# Designing a minibinder against a putative pre-16S rRNA nuclease

The surface covered on this target, a putative pre-16S rRNA nuclease from the Parcubacteria group, spans a strand, its adjoining loop and neighboring helices. It offers leucine and aromatic side chains, bordered by acidic and basic ones. The 65-residue binder meets it mainly through helices 1 and 3.

Target sequence: MRILGIDYGSKRIGLAISDEEGLLAFPYLTLETEQLKKERYNLLKEICKKESVEKIVIGLPISFSGKEEQQARDTRGFAQDLKEALNLPVEFENEVLTTELAKRHFKGMGYKHVKVKLDASAAAIILQSYLDKKR

Starting binder: DADAVFFQISNFIYEARHGEPYDIDELKEYAKQLKEMAKENPDDEQVKRRAERYLEYVEEILAKQ

Predicted starting complex, target first:
Amino acid sequence: MRILGIDYGSKRIGLAISDEEGLLAFPYLTLETEQLKKERYNLLKEICKKESVEKIVIGLPISFSGKEEQQARDTRGFAQDLKEALNLPVEFENEVLTTELAKRHFKGMGYKHVKVKLDASAAAIILQSYLDKKR
Amino acid sequence: DADAVFFQISNFIYEARHGEPYDIDELKEYAKQLKEMAKENPDDEQVKRRAERYLEYVEEILAKQ
């Protein structure tokens, strides 16, 4: 079962994808949020068809403060829009500091990889956490 | 940090499998690192299992060279 992981942000959306067995998560792509919405999620539909995605996992910020509550509401709204646009199962994975963990992981790779792949790598952390729990 | 190493390797593997140019010597170094991580963490089932699975992908790519 191939699963797509998503790290939603107001400016950028990070994508990750699993292997066919659903064991490992890989960074995939970073998209601009406003452009994706303007195109009615067509690029994401195309990606899901191309990669034979059967399920989507979206990171959900843990809501113990007011700021995290707004991010969680925005993420839930995006998830509902995706569910309607893609007609695929959508699940949440609670996330804690995934962007900071991605930044720490990239310290050894060099500056050009960090800027291009930070959001996709955060999505891979989210997806890998989901996959590890299903085992 | 095992998670950081796995992260770097997952990026490398994905790009290599999708036709991006890569350094074969760097790939061989990842194979060595993965083998060492599996040995050094025999009681950590997740690290061991992930290292072995990543190694399968790395060895598959190397076999096509």

All structures and outcomes here come from computation, not measurement. Each variant is made from the best binder so far, called the parent sequence, and its substitutions are carried forward only if it improves on that parent.

## 1. F7L/Q8W

Is F7L/Q8W a predicted gain-of-affinity pair?

Result: No, predicted affinity is essentially unchanged. Like Phe7, Leu7 in binder helix 1 lies against target His105, Ser121 and Ile125, but it trades Ala102 for Phe106. Binder Trp8 keeps target Met109 and also reaches Phe106, with no net benefit for the pair.

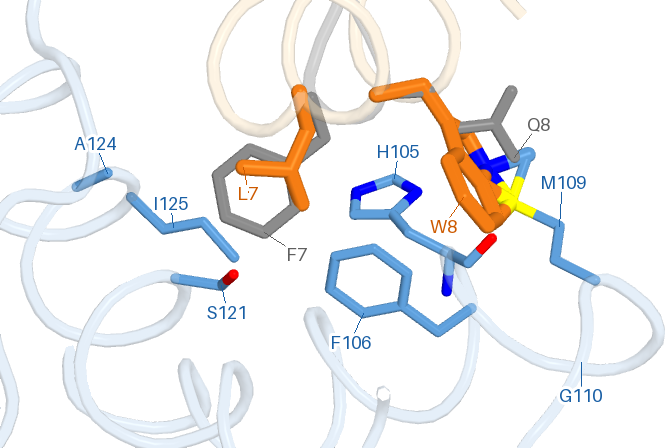
F7L/Q8W near target His105, Phe106, Met109 and Ile125, with old side chains gray, new ones orange and target residues blue. In every panel, a dashed line is a polar contact in that particular model; a bond that most other predictions lack is treated as absent in the text.

## 2. D3S/Y14F

Compared with the parent sequence, does D3S/Y14F improve predicted binding?

Result: No, modelled binding is on a par. Binder position 3 grazes target His105 either way, while Phe14 keeps target Tyr28 and adds Pro27. The tyrosine hydroxyl appears dispensable in this setting.

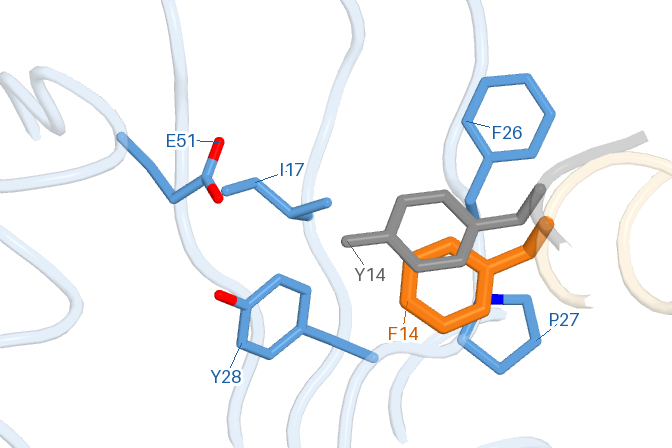
Y14F beside target Phe26, Pro27 and Tyr28.

## 3. E15D/Q46Y

Is E15D/Q46Y expected to retain less affinity than the parent sequence?

Result: No, it is predicted to hold more, and it becomes the parent sequence. Binder Asp15 preserves the salt bridge to target Lys117. In helix 3, Gln46 rests only on target Asp132, whereas Tyr46 also hydrogen-bonds to it and reaches Leu23 and Arg135. Binder Arg50 gains target Leu23, and binder Arg49 no longer sits near the like-charged target Arg135. Tyrosine's ring and hydroxyl plausibly suit this mixed patch, though neither substitution is tested alone.

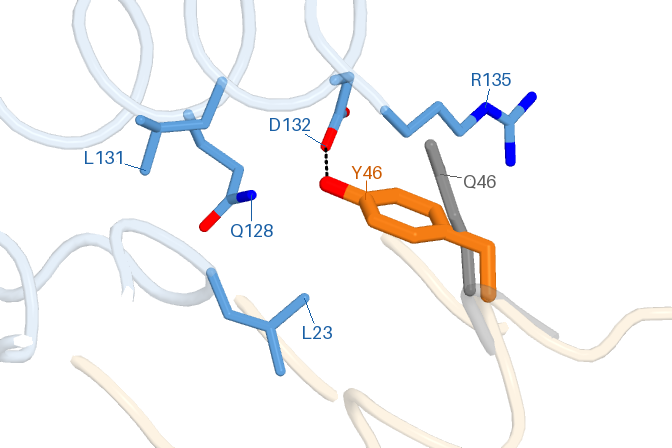
Q46Y among target Leu23, Asp132 and Arg135.

## 4. R50K

Is R50K a predicted gain-of-affinity substitution?

Result: Yes, predicted affinity improves greatly, and Lys50 joins the parent sequence. Both side chains reach from helix 3 to target Leu23 and Leu24 and form a salt bridge with Asp132, but lysine drops the Gln128 contact. Its smaller charged tip may fit more easily, although the contacts do not explain so large a gain.

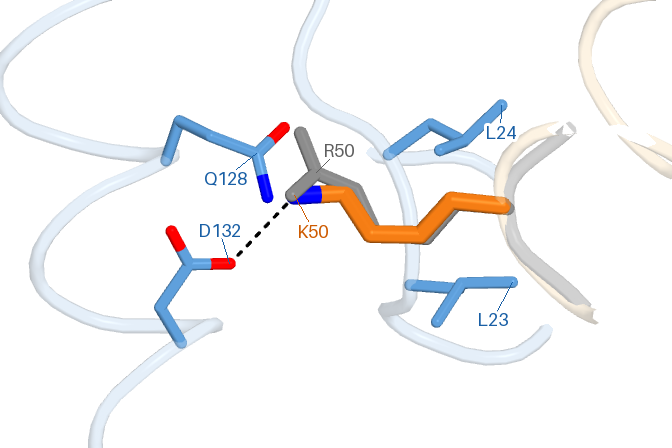
R50K with target Leu23, Leu24, Gln128 and Asp132.

## 5. A2F/D3Y

Does A2F/D3Y improve modelled binding over the parent sequence?

Result: No, predicted binding declines sharply. Binder position 2 has no lasting target contact before or after. Tyr3 merely brushes target Asp132, where Asp3 places a like charge. Removing that repulsion might be expected to help, so the contacts leave the loss unexplained.

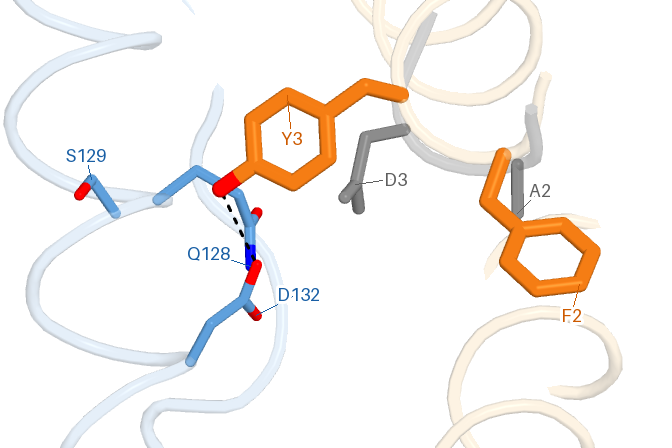
A2F/D3Y with target Gln128, Ser129 and Asp132.

## 6. D1F/Y46W

Does D1F/Y46W retain less predicted affinity than the parent sequence?

Result: Yes, it is predicted to retain far less. Binder Trp46 keeps tyrosine's target partners, including the hydrogen bond to Asp132. At the binder's N-terminus, Phe1 loses the contact Asp1 makes with target Met109. Either that loss or the bulkier indole could be responsible.

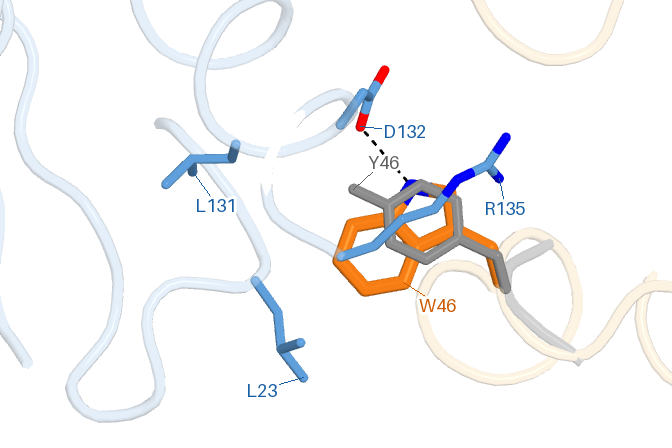
Y46W beside target Leu23, Asp132 and Arg135.

## 7. S10L/Y46D

Is S10L/Y46D computed to be a gain-of-affinity pair?

Result: No, it greatly reduces predicted affinity. In the parent, binder Ser10 skims target Ala25, Phe26 and Pro27, and Tyr46 hydrogen-bonds to target Asp132. The variant cannot be placed reliably, so its contacts are unknown. Binder Asp46 might repel target Asp132, but S10L could also contribute.

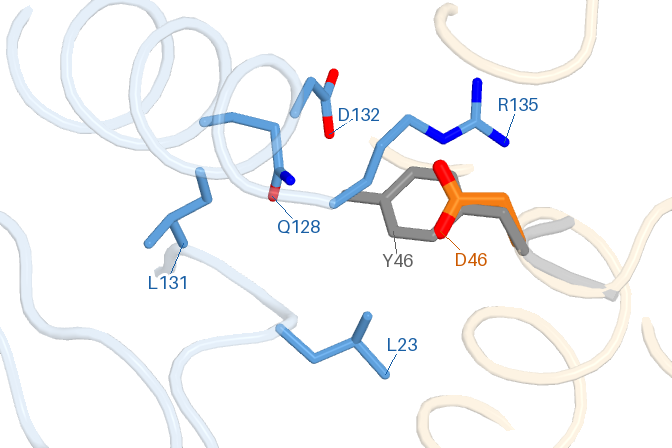
Y46D with target Leu23, Asp132 and Arg135.

## 8. F7M

Compared with the parent sequence, does F7M improve predicted binding?

Result: No, modelled binding declines. In this parent, binder Phe7 nestles among target Phe106, Val114, Val116, Ser121 and Ile125. Methionine keeps only Ile125 of these, adding target His105 and Ala124. The flexible chain seems to fill this largely nonpolar site less well.

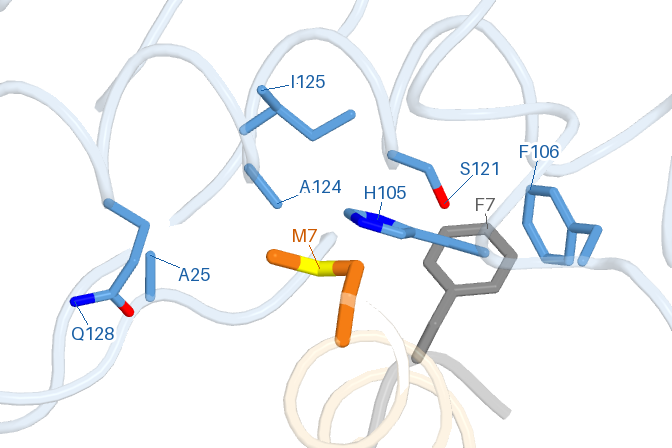
F7M among target His105, Phe106, Ala124 and Ile125.

## 9. D1L/F7Y

Is D1L/F7Y expected to retain less affinity than the parent sequence?

Result: Yes, its predicted affinity is much lower. Binder Leu1 loses target Met109, and Tyr7 meets only target His105 and Ile125. Binder Asp3 no longer lies near target Asp132, but that does not rescue the variant. A hydroxyl may be hard to bury at position 7, though the two effects cannot be separated.

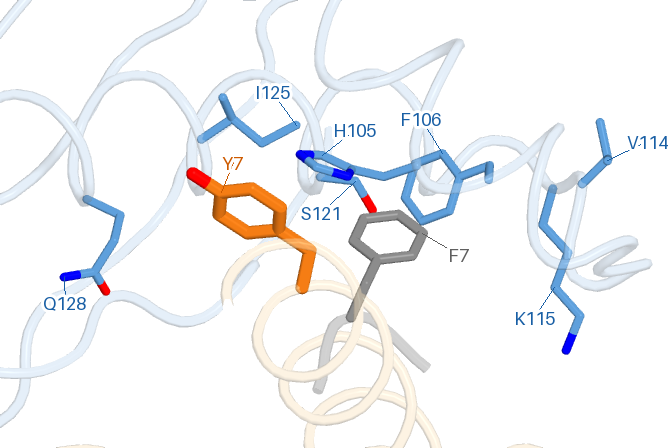
F7Y near target His105, Phe106, Ser121 and Ile125.

## 10. A2G

Is A2G a predicted gain-of-affinity substitution?

Result: No, it reduces computed affinity. Neither residue at binder position 2 consistently touches the target, and binder Asn11 even gains target Lys117. The contacts offer no explanation, but glycine may loosen the start of helix 1.

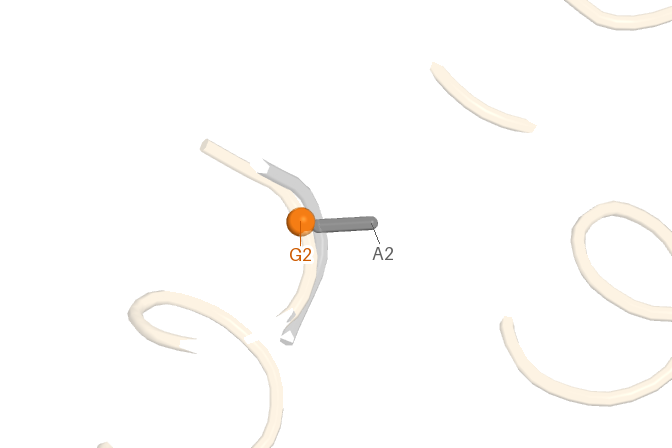
A2G, with no target residue close enough to draw.

## 11. V5M/Y57K

Does V5M/Y57K improve modelled binding over the parent sequence?

Result: No, predicted binding declines. Binder Met5 loses valine's contact with target Tyr111. In helix 3, Lys57 keeps target Phe26, loses Leu24 and forms a salt bridge with Glu20. Binder Gln8 gains a hydrogen bond to the target His105 backbone, and Asp3 moves clear of target Asp132. These polar gains apparently fail to offset the pair's costs.

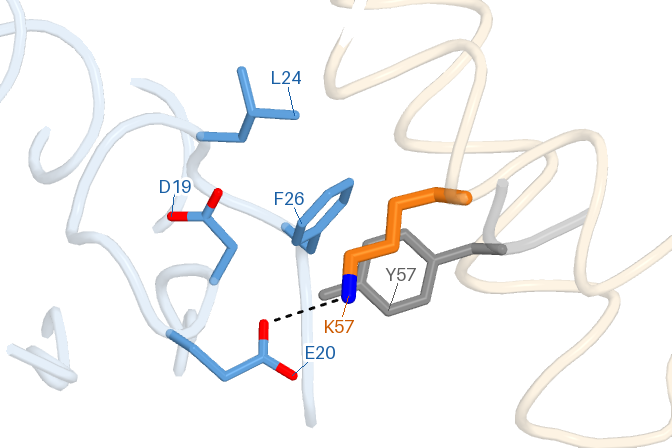
Y57K near target Glu20, Leu24 and Phe26.

## 12. R17Y/K50H

Does R17Y/K50H retain less predicted affinity than the parent sequence?

Result: Yes, it is predicted to retain far less. No dependable bound arrangement emerges. In the parent, binder Arg17 only grazes target Phe26, while Lys50 pairs with target Asp132. Shorter and mostly neutral, histidine would probably forfeit that salt bridge, although R17Y may share the blame.

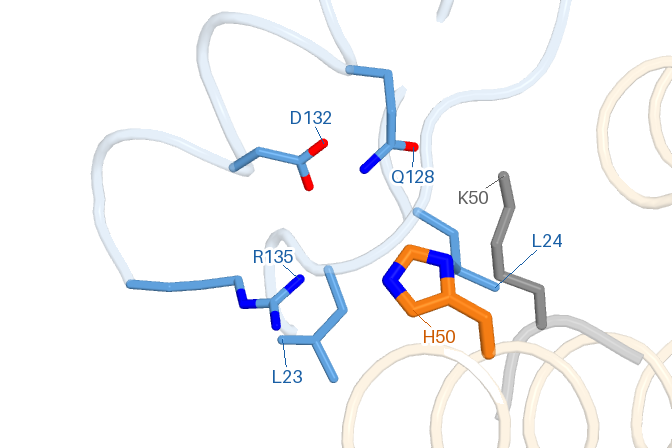
K50H with target Leu23, Leu24 and Asp132.

## 13. D1G/I13F

Is D1G/I13F a predicted gain-of-affinity pair?

Result: No, it lowers modelled affinity. Binder Gly1 loses target Met109, while Phe13 rests on target Phe26 as isoleucine does. Binder Tyr14 and Arg17 gain target Ala120 and Tyr28, respectively, and Asp3 leaves the vicinity of target Asp132. These mostly favorable-looking changes do not explain the decline.

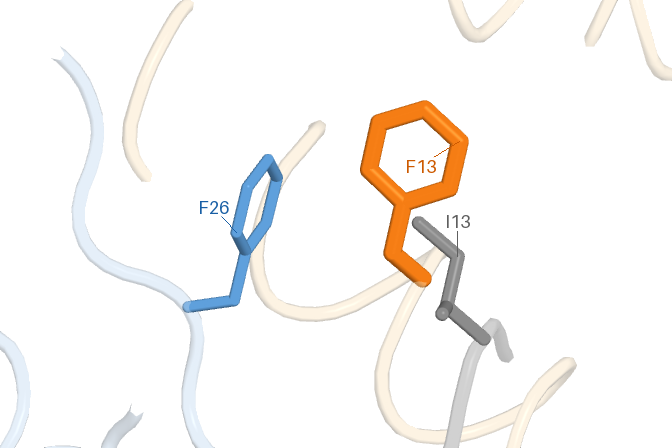
I13F beside target Phe26.

## 14. A4G/Y57H

Compared with the parent sequence, does A4G/Y57H improve predicted binding?

Result: No, computed binding declines. Binder Ala4 sits against target Met109 and Tyr111, whereas Gly4 only skims target His105. Binder His57 keeps target Phe26 but not Leu24. Lost packing at position 4, a looser helix or a polar ring beside target Phe26 could each contribute.

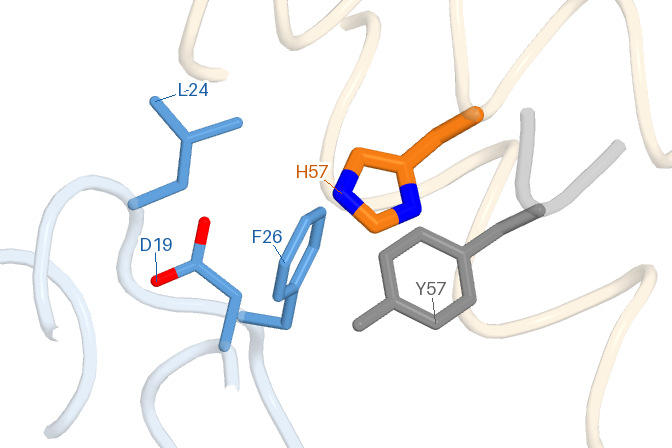
Y57H near target Asp19, Leu24 and Phe26.

## 15. F7I

Is F7I expected to retain less affinity than the parent sequence?

Result: Yes, it retains less in the prediction. Binder Ile7 gives up all of phenylalanine's partners and touches only target His105. Hydrophobicity alone seems insufficient. Leucine is tolerated alongside Q8W in an earlier parent, so isoleucine's branching near the backbone may be a poor shape here.

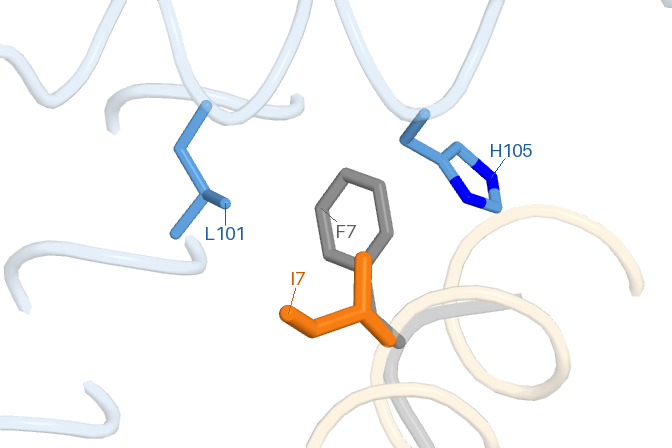
F7I with target Leu101 and His105.

## 16. S10R/Y57I

Is S10R/Y57I computed to be a gain-of-affinity pair?

Result: Yes, predicted affinity improves, and both substitutions enter the parent sequence. Binder Arg10 settles against target Pro27, which serine scarcely reaches. Ile57 keeps target Phe26 while releasing Leu24, so that contact is evidently not essential. Binder Phe7 gains target Ala102, and Asp3 no longer neighbors target Asp132. Longer reach at position 10 or compact nonpolar packing at 57 may help, but neither is isolated.

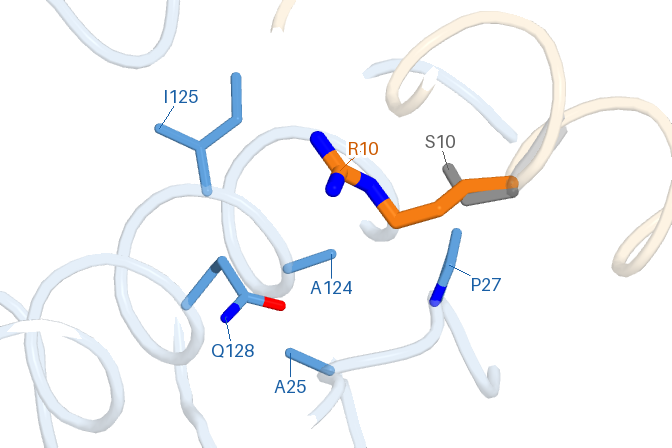
S10R near target Ala25, Pro27 and Gln128.

## 17. R10Y/Y54T

Does R10Y/Y54T improve modelled binding over the parent sequence?

Result: No, predicted binding falls steeply. Binder position 10 shifts from target Pro27 to Phe26. In helix 3, Tyr54 covers target Leu24 and Phe26, whereas Thr54 hardly reaches Leu24. Binder Arg53 also loses its salt bridge to target Glu21. Uncovering the nonpolar patch is a plausible cause, though R10Y may matter too.

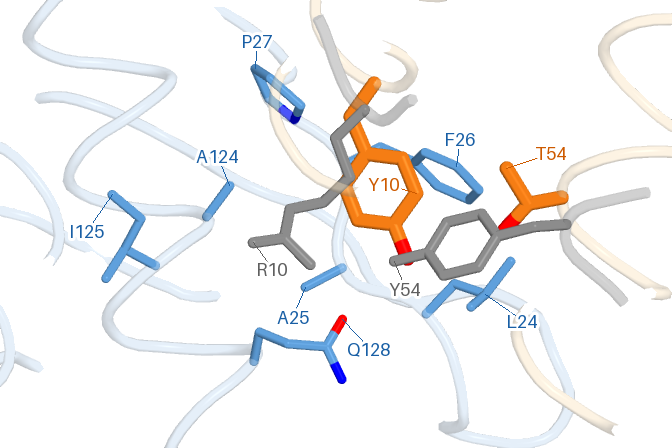
R10Y/Y54T with target Leu24, Phe26 and Pro27.

## 18. R49I

Does R49I retain less predicted affinity than the parent sequence?

Result: Yes, it is predicted to retain less. Binder Ile49 in helix 3 still touches target Leu23 but cannot reproduce arginine's salt bridge to Glu21. This single substitution suggests that positive charge is useful beside the target's acidic loop.

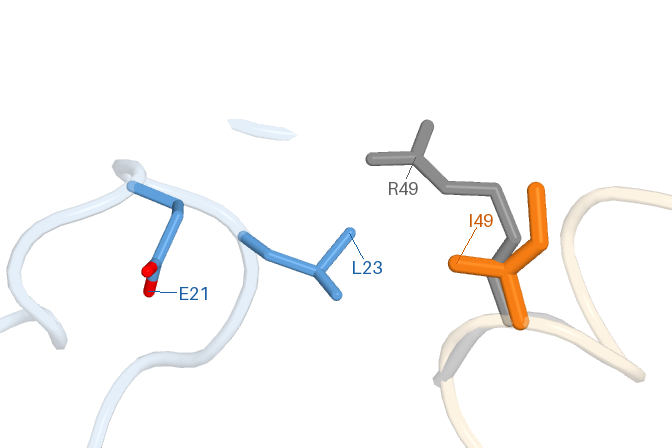
R49I beside target Glu21 and Leu23.

## 19. H18Q/I57H

Is H18Q/I57H a predicted gain-of-affinity pair?

Result: No, it reduces computed affinity. Binder Gln18 loses histidine's hydrogen bond to the target Tyr28 backbone, although binder Tyr14 gains one there. His57 stays on target Phe26, now joined by binder Arg10, and Asp3 again approaches target Asp132. The lost bond, greater polarity at position 57 or renewed repulsion could account for the decline.

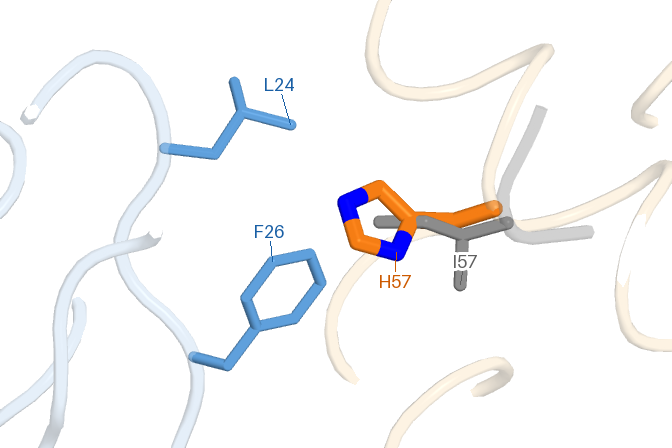
I57H near target Leu24 and Phe26.

## What this target wants from a binder

The best design carries S10R/E15D/Q46Y/R50K/Y57I. Its predicted binding is far better than the starting binder's, with moderate confidence in the modelled interface.

Final binder: DADAVFFQIRNFIYDARHGEPYDIDELKEYAKQLKEMAKENPDDEYVKRKAERYLEIVEEILAKQ

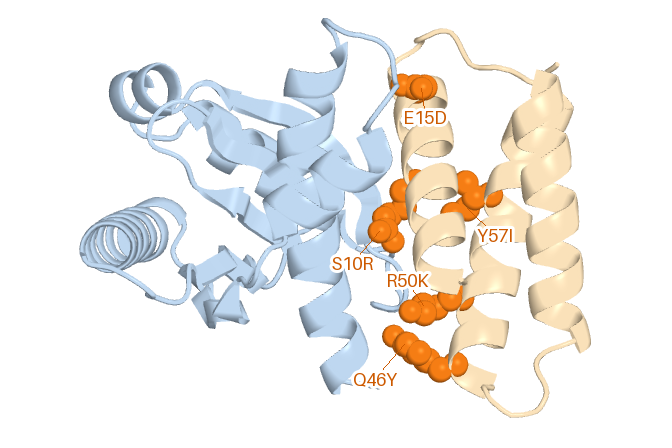
The final complex, with the target pale blue, the binder pale orange and side chains that differ from the start as orange spheres.

On binder helix 3, the predictions favor long, positive side chains that cross target Leu23 or Leu24 to reach acids. Arg49 pairs with target Glu21, Arg53 with target Asp19 and Glu21, and Lys50, strongly preferred over arginine, with target Asp132. Binder Tyr46 combines packing with a hydrogen bond to that aspartate. Aromatic Tyr54 and nonpolar Ile57 cover target Phe26.

On helix 1, they favor Phe7 against the target's helices, and the best design places nonpolar Ile13 on target Phe26, long Arg10 and aromatic Tyr14 on target Pro27, and acidic Asp15 beside target Lys117. Binder Gln8, Asn11 and His18 supply hydrogen bonds.

The predictions argue directly against methionine or isoleucine at binder position 7, glycine at 2 and isoleucine at 49. With less certainty, because the substitutions come in pairs, they disfavor replacing Asp1, Tyr46 or Lys50, shrinking Tyr54, and putting tyrosine at 7 or histidine or lysine at 57.